Designing a nanobody against a ubiquitin-like domain-containing protein from Stramenopiles

This site asks a binder to satisfy two kinds of chemistry at once. The target, a ubiquitin-like domain-containing protein from Stramenopiles, offers a strand edge with backbone groups available for hydrogen bonding, beside a helix where hydrophobic side chains sit among long polar and basic ones.

Target sequence: MADDIPNDASNGEDKKKSEAITIRVKDQSGEETFFKVKPNTKMEKIFSAYAQRKGVPVSALRFLLDGTRISGDQTPKMLELEDQDQIDCALEQVGGNAI

Starting nanobody: QVQLVETGGGLVQPGGSLRLSCTASGFIIGDFAMHWVRQAPGKGLEWLSSIAPGDGLESYADSVKGRFTISRDNAKNTLYLQMNSLQPDDTAVYFCARSLELLSLSNFDYWGQGTQVTVSS

Predicted complex (target, then binder):
């Protein structure tokens, strides 16, 4: 008898424990760019990608989460970022080295 | 010599889906940043999405986030754009493009010929 067929025709794979999330990077003009990242991705990868798209060195930019500067050594997991969370990007404002 | 060839365009109804392909020759697609850009009738170029070399960090413009998905298959040397929930204002010629790193549009060094996507009832 071949009448017991375990048939699940859906894409019923179990959800992975480590999921990618979408992070919003918003510049001072209000323009947003969205990055799909895993929780353990170092933020420096997002910062470098964003700076390259803007055509500036990453050192010319600062990145803020809720007004607090964040560093490239941190990860979305360390920062407790959730899907659709916003990171603000602004120009570095340094005396004597203004561009 | 470097070539990019887009396929998969066509006519689709609003709310529909379409998958574009971009087959690369003359280079290994995973070694470069790859991009999707569109140009609607009478409009300028609009960047949509990019995938970084190596680790494949994906980025999206606000206009397509959540609806479009960039991906690549290094074994087939092919870039994809899955487009869902298409609307009439998605009607455009869609181009794939290459750059050495994630750069602005003006620094994309090779472009495909484009494929037309038309969203209409």
């Amino acid at each position: 008898m071949a009448d017991d067929i375990p048939n699940d025709a859906s894409n019923g794979e179990d959800k992975k424990k480590s999921e990618a999330i979408t992070i919003r990077v918003k510049d001072q003009s209000g323009e947003e760019t969205f990055f799909k990242v895993k929780p353990n991705t170092k933020m420096e990868k997002i910062f470098s990608a964003y700076a390259q798209r803007k055509g500036v060195p990453v050192s010319a930019l600062r990145f803020l989460l809720d007004g607090t500067r964040i560093s490239g050594d941190q990860t979305p997991k360390m920062l407790e970022l959730e899907d659709q969370d916003q990171i603000d990007c602004a120009l570095e404002q340094v005396g004597g080295n203004a561009i | 010599q470097v070539q990019l060839v887009e396929t998969g365009g066509g006519l689709v109804q609003p709310g529909g889906s379409l998958r574009l392909s971009c087959t690369a020759s003359g280079f290994i697609i995973g070694d470069f940043a790859m991009h999707w850009v569109r140009q609607a009738p009478g409009k300028g170029l609009e960047w949509l999405s990019s995938i970084a070399p190596g680790d494949g960090l994906e980025s999206y413009a606000d206009s397509v986030k959540g609806r479009f998905t960039i991906s690549r298959d290094n074994a087939k040397n092919t870039l994809y754009l899955q487009m869902n929930s298409l609307q009439p204002d998605d009607t455009a010629v869609y181009f794939c493009a290459r750059s050495l790193e994630l750069l602005s549009l003006s620094n994309f060094d090779y472009w495909g010929q484009g494929t037309q996507v038309t969203v209409s009832s």

All structures and outcomes here come from computation, and no affinity has been measured. Numbering runs sequentially along each chain and follows no antibody scheme.

In the starting model, binder Glu58 and Tyr60 pair backbone to backbone with target Lys36 and Phe34, respectively. Binder Leu57 and Ser59 lie against target Phe35, while framework Trp47 meets target Thr33 and Arg53. The binder's CDR2 and CDR3 loops both reach the helix.

Variant 1. The replacement p.Leu57Thr alters the CDR2 leucine that rests on target Phe35. Predicted affinity is lower than for the starting design, which remains the running best. No reliable binding arrangement emerges, but the shorter, more polar threonine probably covers the aromatic ring less well.

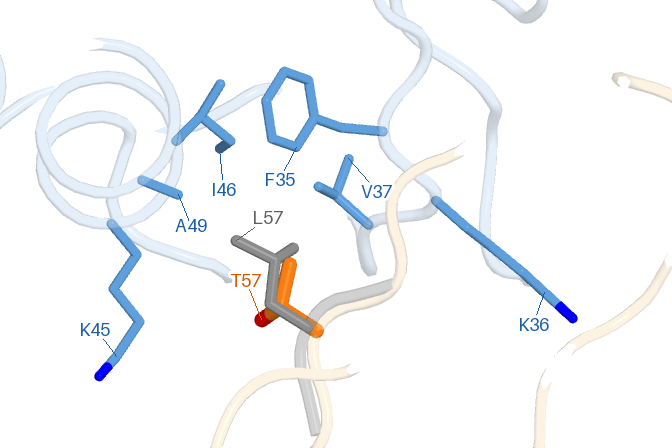
Replacement p.Leu57Thr is overlaid on the earlier pose, with the old side chain gray, the new one orange and target residues, including Phe35 and Ile46, blue. Dashes in these pictures mark polar contacts in a single prediction; only those that persist from model to model count as bonds in the text.

Variant 2. In CDR2, p.Asp55Gln replaces an aspartate that lies against target Lys45 and forms a salt bridge with it. In CDR3, p.Leu102Tyr replaces a leucine that contacts target Ala49 and hydrogen-bonds through its backbone to target Gln52. The pair lowers predicted affinity. The complex is too uncertain to read, and either the lost charge or the bulkier ring could be responsible.

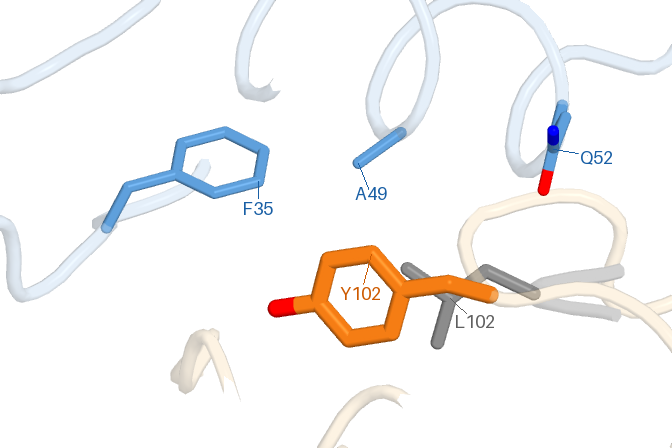
Replacement p.Leu102Tyr is overlaid on the earlier pose near target Phe35, Ala49 and Gln52.

Variant 3. Two CDR3 neighbours change through p.Leu102Met and p.Leu103Gly. The first leucine engages target Ala49 and Gln52, while the second only grazes target Gln52 and Arg53. Predicted affinity is higher, and both replacements enter the running best. Met102 keeps the backbone hydrogen bond and lies against both Ala49 and Gln52, and the Gly103 backbone bonds to Arg53. Glycine may let the loop settle closer to the helix, though the two contributions cannot be separated.

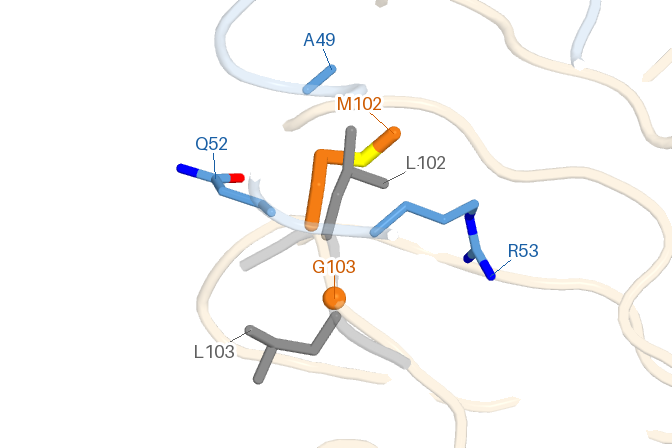
Replacements p.Leu102Met and p.Leu103Gly appear with target Ala49, Gln52 and Arg53.

Variant 4. Here p.Ser50Arg changes a CDR2 serine with no persistent target contact, and p.Ser104Asn changes a CDR3 serine that brushes target Gln52 and Arg53. The result is much lower predicted affinity, with no dependable placement of the binder. A long cation near target Arg53 might bring crowding and repulsion, but the asparagine could also be at fault.

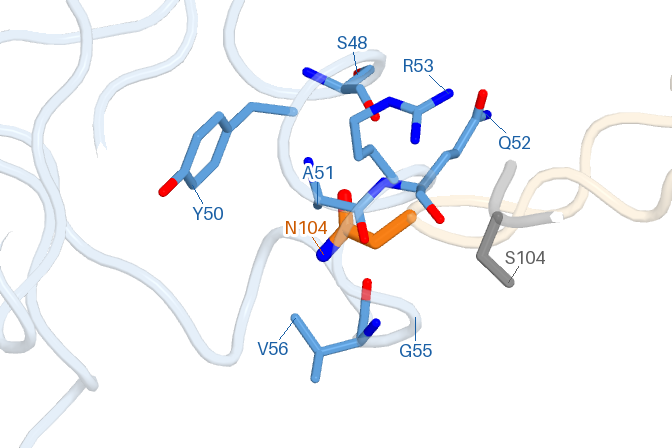
Replacement p.Ser104Asn is superimposed on the earlier pose near target Gln52, Arg53 and Gly55.

Variant 5. The replacements are p.Met102Asn, at the contact with target Ala49 and Gln52, and p.Ser104Pro, at the serine skimming target Gln52 and Arg53. With higher predicted affinity, this becomes the running best. Asn102 rests on Gln52 and Pro104 meets target Gly55, although position 102 gives up its Ala49 packing and backbone bond, and binder Leu57 loses a contact with target Ile46. Proline may stiffen the loop in a useful shape, but neither replacement is tested alone.

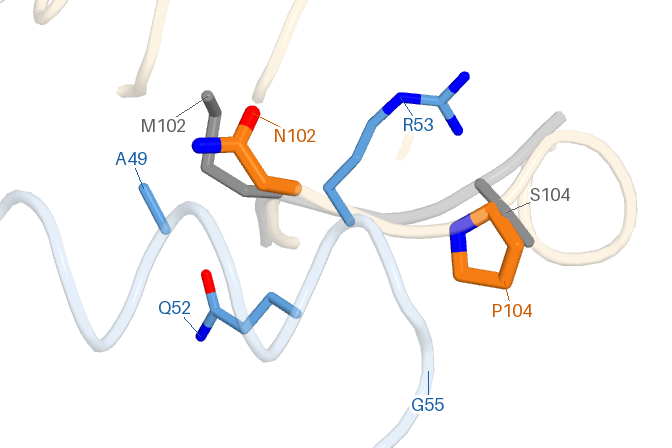
Replacements p.Met102Asn and p.Ser104Pro appear with target Ala49, Gln52, Arg53 and Gly55.

Variant 6. This variant combines p.Asp55Leu, at the salt bridge to target Lys45, with p.Gly103Ser, at a glycine now only lightly touching target Gln52 and Arg53. Predicted affinity is far lower. Leu55 finds no lasting partner, while Ser103 makes the same faint contacts as glycine. Loss of the charge pair is the likeliest cause, though reduced loop freedom may add to it.

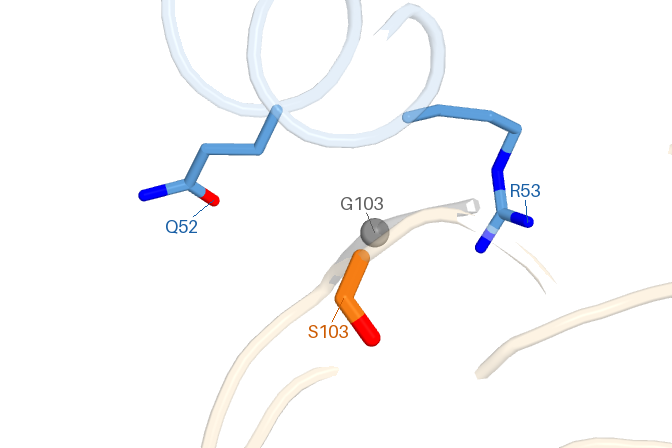
Replacement p.Gly103Ser is shown beside target Gln52 and Arg53.

Variant 7. Within CDR3, p.Glu101Leu replaces a glutamate in marginal contact with target Gln52, and p.Pro104Trp replaces the proline on target Gly55. Together they give much lower predicted affinity, and the model settles on no clear complex. Tryptophan may be too large or lack proline's restraint, and leucine removes a polar group near the glutamine.

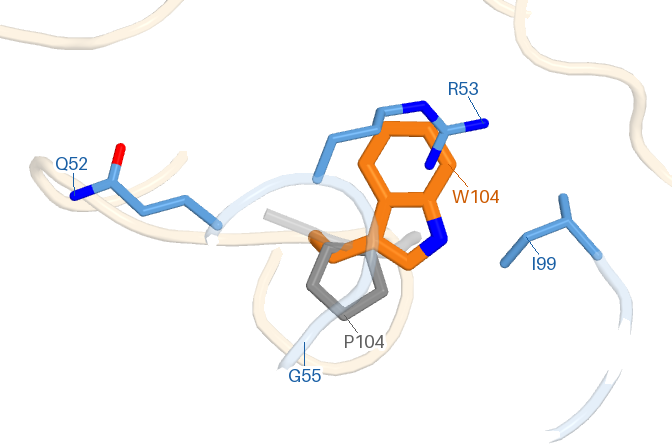
Replacement p.Pro104Trp is overlaid on the earlier pose near target Gln52, Arg53 and Gly55.

Variant 8. A single replacement, p.Leu57Tyr, puts an aromatic ring where leucine meets target Phe35. Predicted affinity falls steeply, and no trustworthy contacts can be assigned. Since threonine also does worse here, the space between strand and helix seems to suit a medium-sized aliphatic side chain.

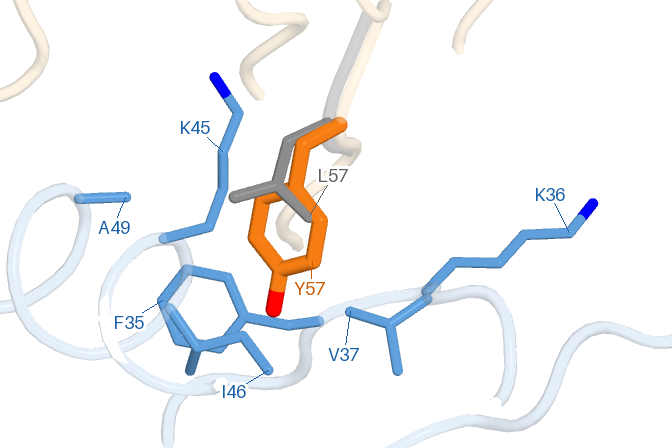
Replacement p.Leu57Tyr is superimposed on the earlier pose near target Phe35, Ile46 and Ala49.

Variant 9. In CDR2, p.Glu58Trp changes the residue that pairs with the backbone of target Lys36 and lies against it. It comes with p.Gly103Asn, at the light contact with target Gln52 and Arg53. Predicted affinity is far lower, and the binder's position is unresolved. Tryptophan could in principle keep the backbone bond, so lost charge attraction to the lysine, added bulk or the loss of glycine may be the cause.

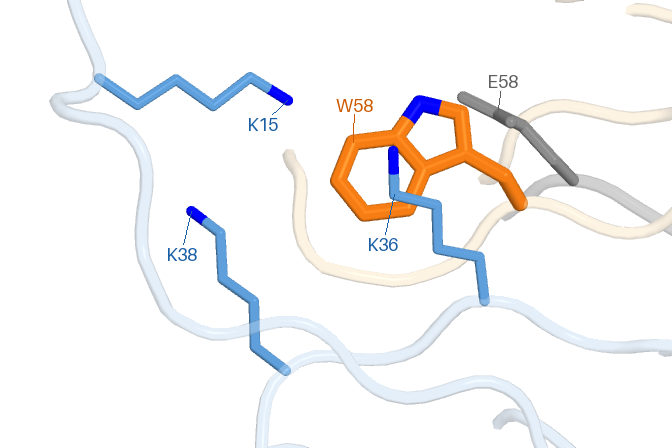
Replacement p.Glu58Trp appears with target Lys15, Lys36 and Lys38.

Variant 10. The replacement p.Glu58Asp shortens the acid beside target Lys36, while p.Gly103Asn changes the glycine near target Gln52 and Arg53. Again predicted affinity is much lower, without a credible arrangement. Keeping the charge is therefore not enough in this pairing. Aspartate generally favors strands less than glutamate, but the shared Asn103 could account for both this result and the previous one.

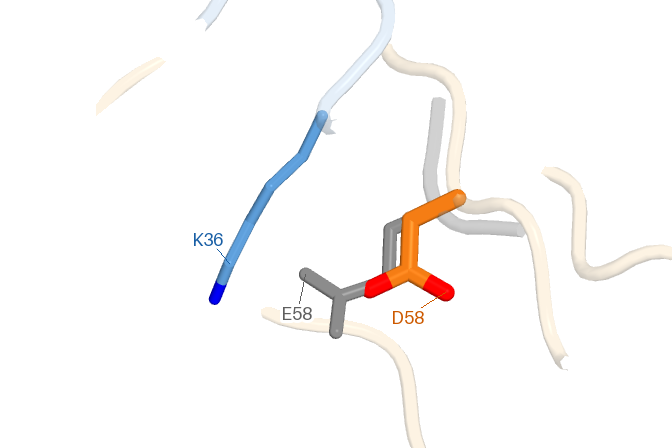
Replacement p.Glu58Asp is shown beside target Lys36.

Variant 11. Adjacent CDR2 residues change through p.Leu57Tyr and p.Glu58Arg, at the contacts with target Phe35 and Lys36. This variant has far lower predicted affinity and no well-defined complex. Arginine might repel the lysine, but tyrosine alone already produces a large drop, so the cost of arginine is unknown.

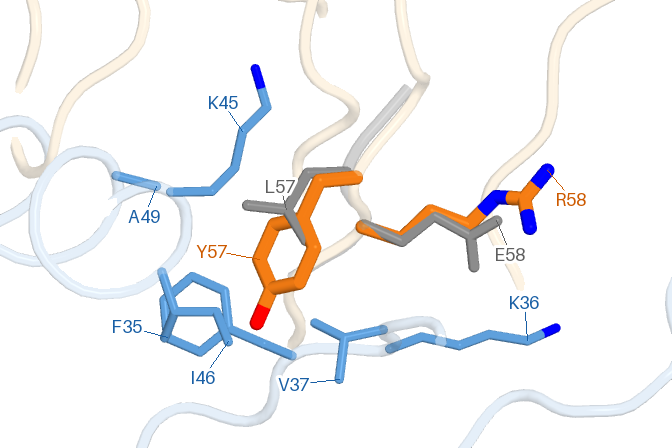
Replacements p.Leu57Tyr and p.Glu58Arg are overlaid on the earlier pose near target Phe35, Lys36 and Ile46.

Variant 12. The replacement p.Ala52Leu enlarges a CDR2 residue that has no consistent contact with the target. Predicted affinity comes out higher, and Leu52 joins the running best. It just reaches target Ala49, and binder Asn102 gains a hydrogen bond to the backbone of that alanine. With so little direct contact, leucine may help mainly by filling space and positioning the neighbouring loop.

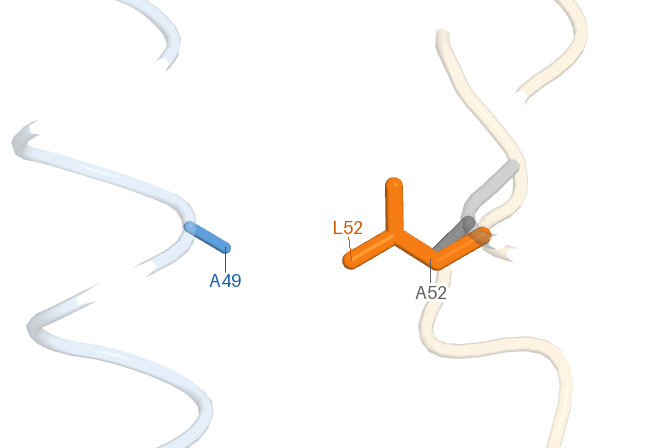
Replacement p.Ala52Leu is shown beside target Ala49.

Variant 13. Here p.Glu58Asp, at the pairing with target Lys36, accompanies p.Asn102Val, at the asparagine that bonds to target Ala49 and leans on target Gln52. Predicted affinity is much lower, and the binder cannot be placed with confidence. Valine cannot make a side-chain hydrogen bond, which is a plausible cost, although Asp58 is again a suspect.

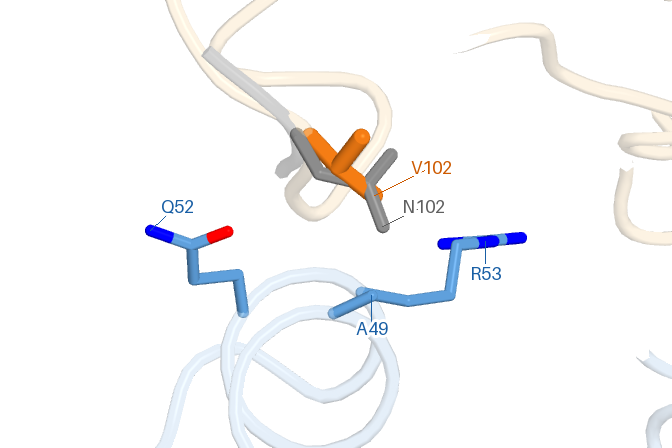
Replacement p.Asn102Val is superimposed on the earlier pose near target Ala49, Gln52 and Arg53.

Variant 14. On its own, p.Gly103Trp puts the largest side chain where glycine grazes target Gln52 and Arg53. Predicted affinity is lower. Trp103 touches them no more closely. Binder Ser50 gains a hydrogen bond to Arg53, and the binder's Asn102 backbone bonds to Gln52 and Arg53, but Asn102 loses its packing against Gln52 and binder Pro104 leaves target Gly55. The loop apparently rearranges, and the added bonds do not seem to repay the lost fit.

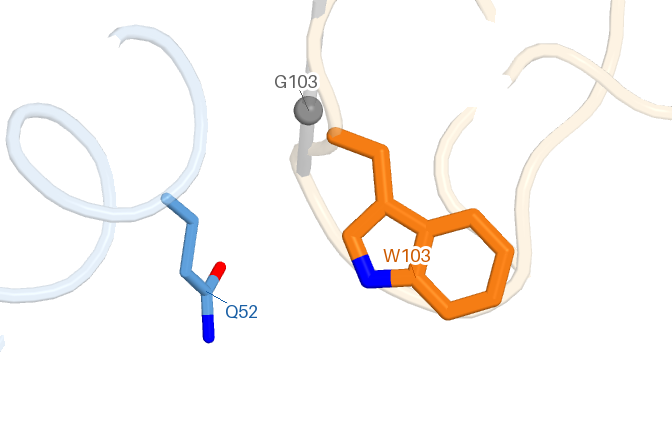
Replacement p.Gly103Trp appears near target Gln52, with the earlier binder overlaid on the new pose.

Variant 15. The CDR3 replacements p.Gly103Glu and p.Leu105Ile alter two residues that brush target Arg53, with the glycine also skimming target Gln52. A large fall in predicted affinity follows. The Glu103 backbone bonds to Arg53, but no salt bridge appears, and Ile105 has no stable contact. Binder Asn102 gains packing against target Ala49 and a backbone bond to Gln52, yet its packing against Gln52 disappears, as does that of binder Pro104 against target Gly55. The same two losses occur in variant 14, suggesting that this packing matters.

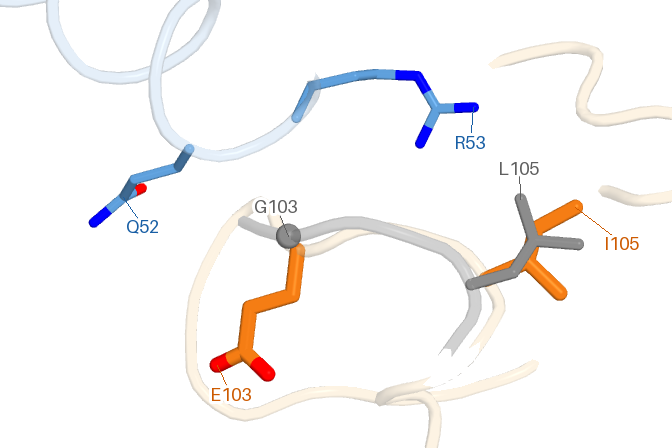
Replacements p.Gly103Glu and p.Leu105Ile appear with target Gln52 and Arg53.

Variant 16. Two CDR2 leucines become aromatic through p.Leu52Phe, at the edge of target Ala49, and p.Leu57Tyr, where leucine now lies against target Phe35 and Ile46. Predicted affinity is far lower, with no reliable model of the interface. The rings may overfill the space, but the known cost of Tyr57 leaves the effect of Phe52 open.

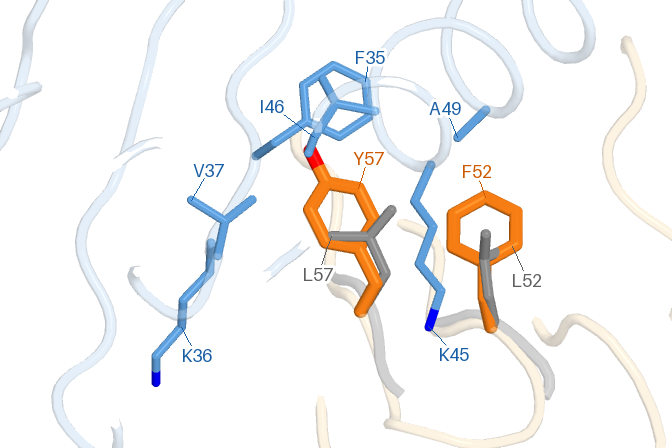
Replacements p.Leu52Phe and p.Leu57Tyr are overlaid on the earlier pose near target Phe35, Ile46 and Ala49.

The best design overall is variant 12, which differs from the start by p.Ala52Leu, p.Leu102Asn, p.Leu103Gly and p.Ser104Pro. Its predicted affinity is far higher than that of the starting nanobody, and its interface is modelled with confidence.

Final nanobody: QVQLVETGGGLVQPGGSLRLSCTASGFIIGDFAMHWVRQAPGKGLEWLSSILPGDGLESYADSVKGRFTISRDNAKNTLYLQMNSLQPDDTAVYFCARSLENGPLSNFDYWGQGTQVTVSS

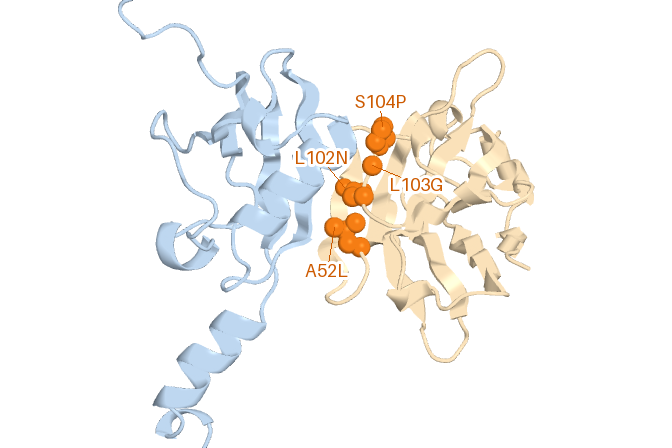
The whole final complex shows the target in pale blue and the binder in pale orange, with side chains that differ from the start as orange spheres.

The predictions favor a binder that pairs with the target strand through Glu58 and Tyr60, sets aliphatic Leu57 against target Phe35 and Ile46, and offers acidic Asp55 to target Lys45. Binder Trp47, Ser59, Asp62 and Lys65 add packing but, like Tyr60, are never varied, so the effect of Asp62 lying near the like-charged target Glu32 is unknown. Along the helix, the favored binder has hydrophobic Leu52, Glu101 hydrogen-bonding to target Gln52, the Asn102 amide bonding to the backbone of target Ala49, and a compact Gly103 and Pro104 segment that reaches target Gly55.

The clearest things to avoid, each tested alone, are threonine or tyrosine at binder position 57 and tryptophan at 103. Paired replacements also argue, less firmly, against changing binder Asp55 or Glu58, adding other side chains at 103, or placing arginine at 50 or tryptophan at 104. In CDR3, the predictions appear to favor keeping the loop's fit over adding hydrogen bonds at its expense.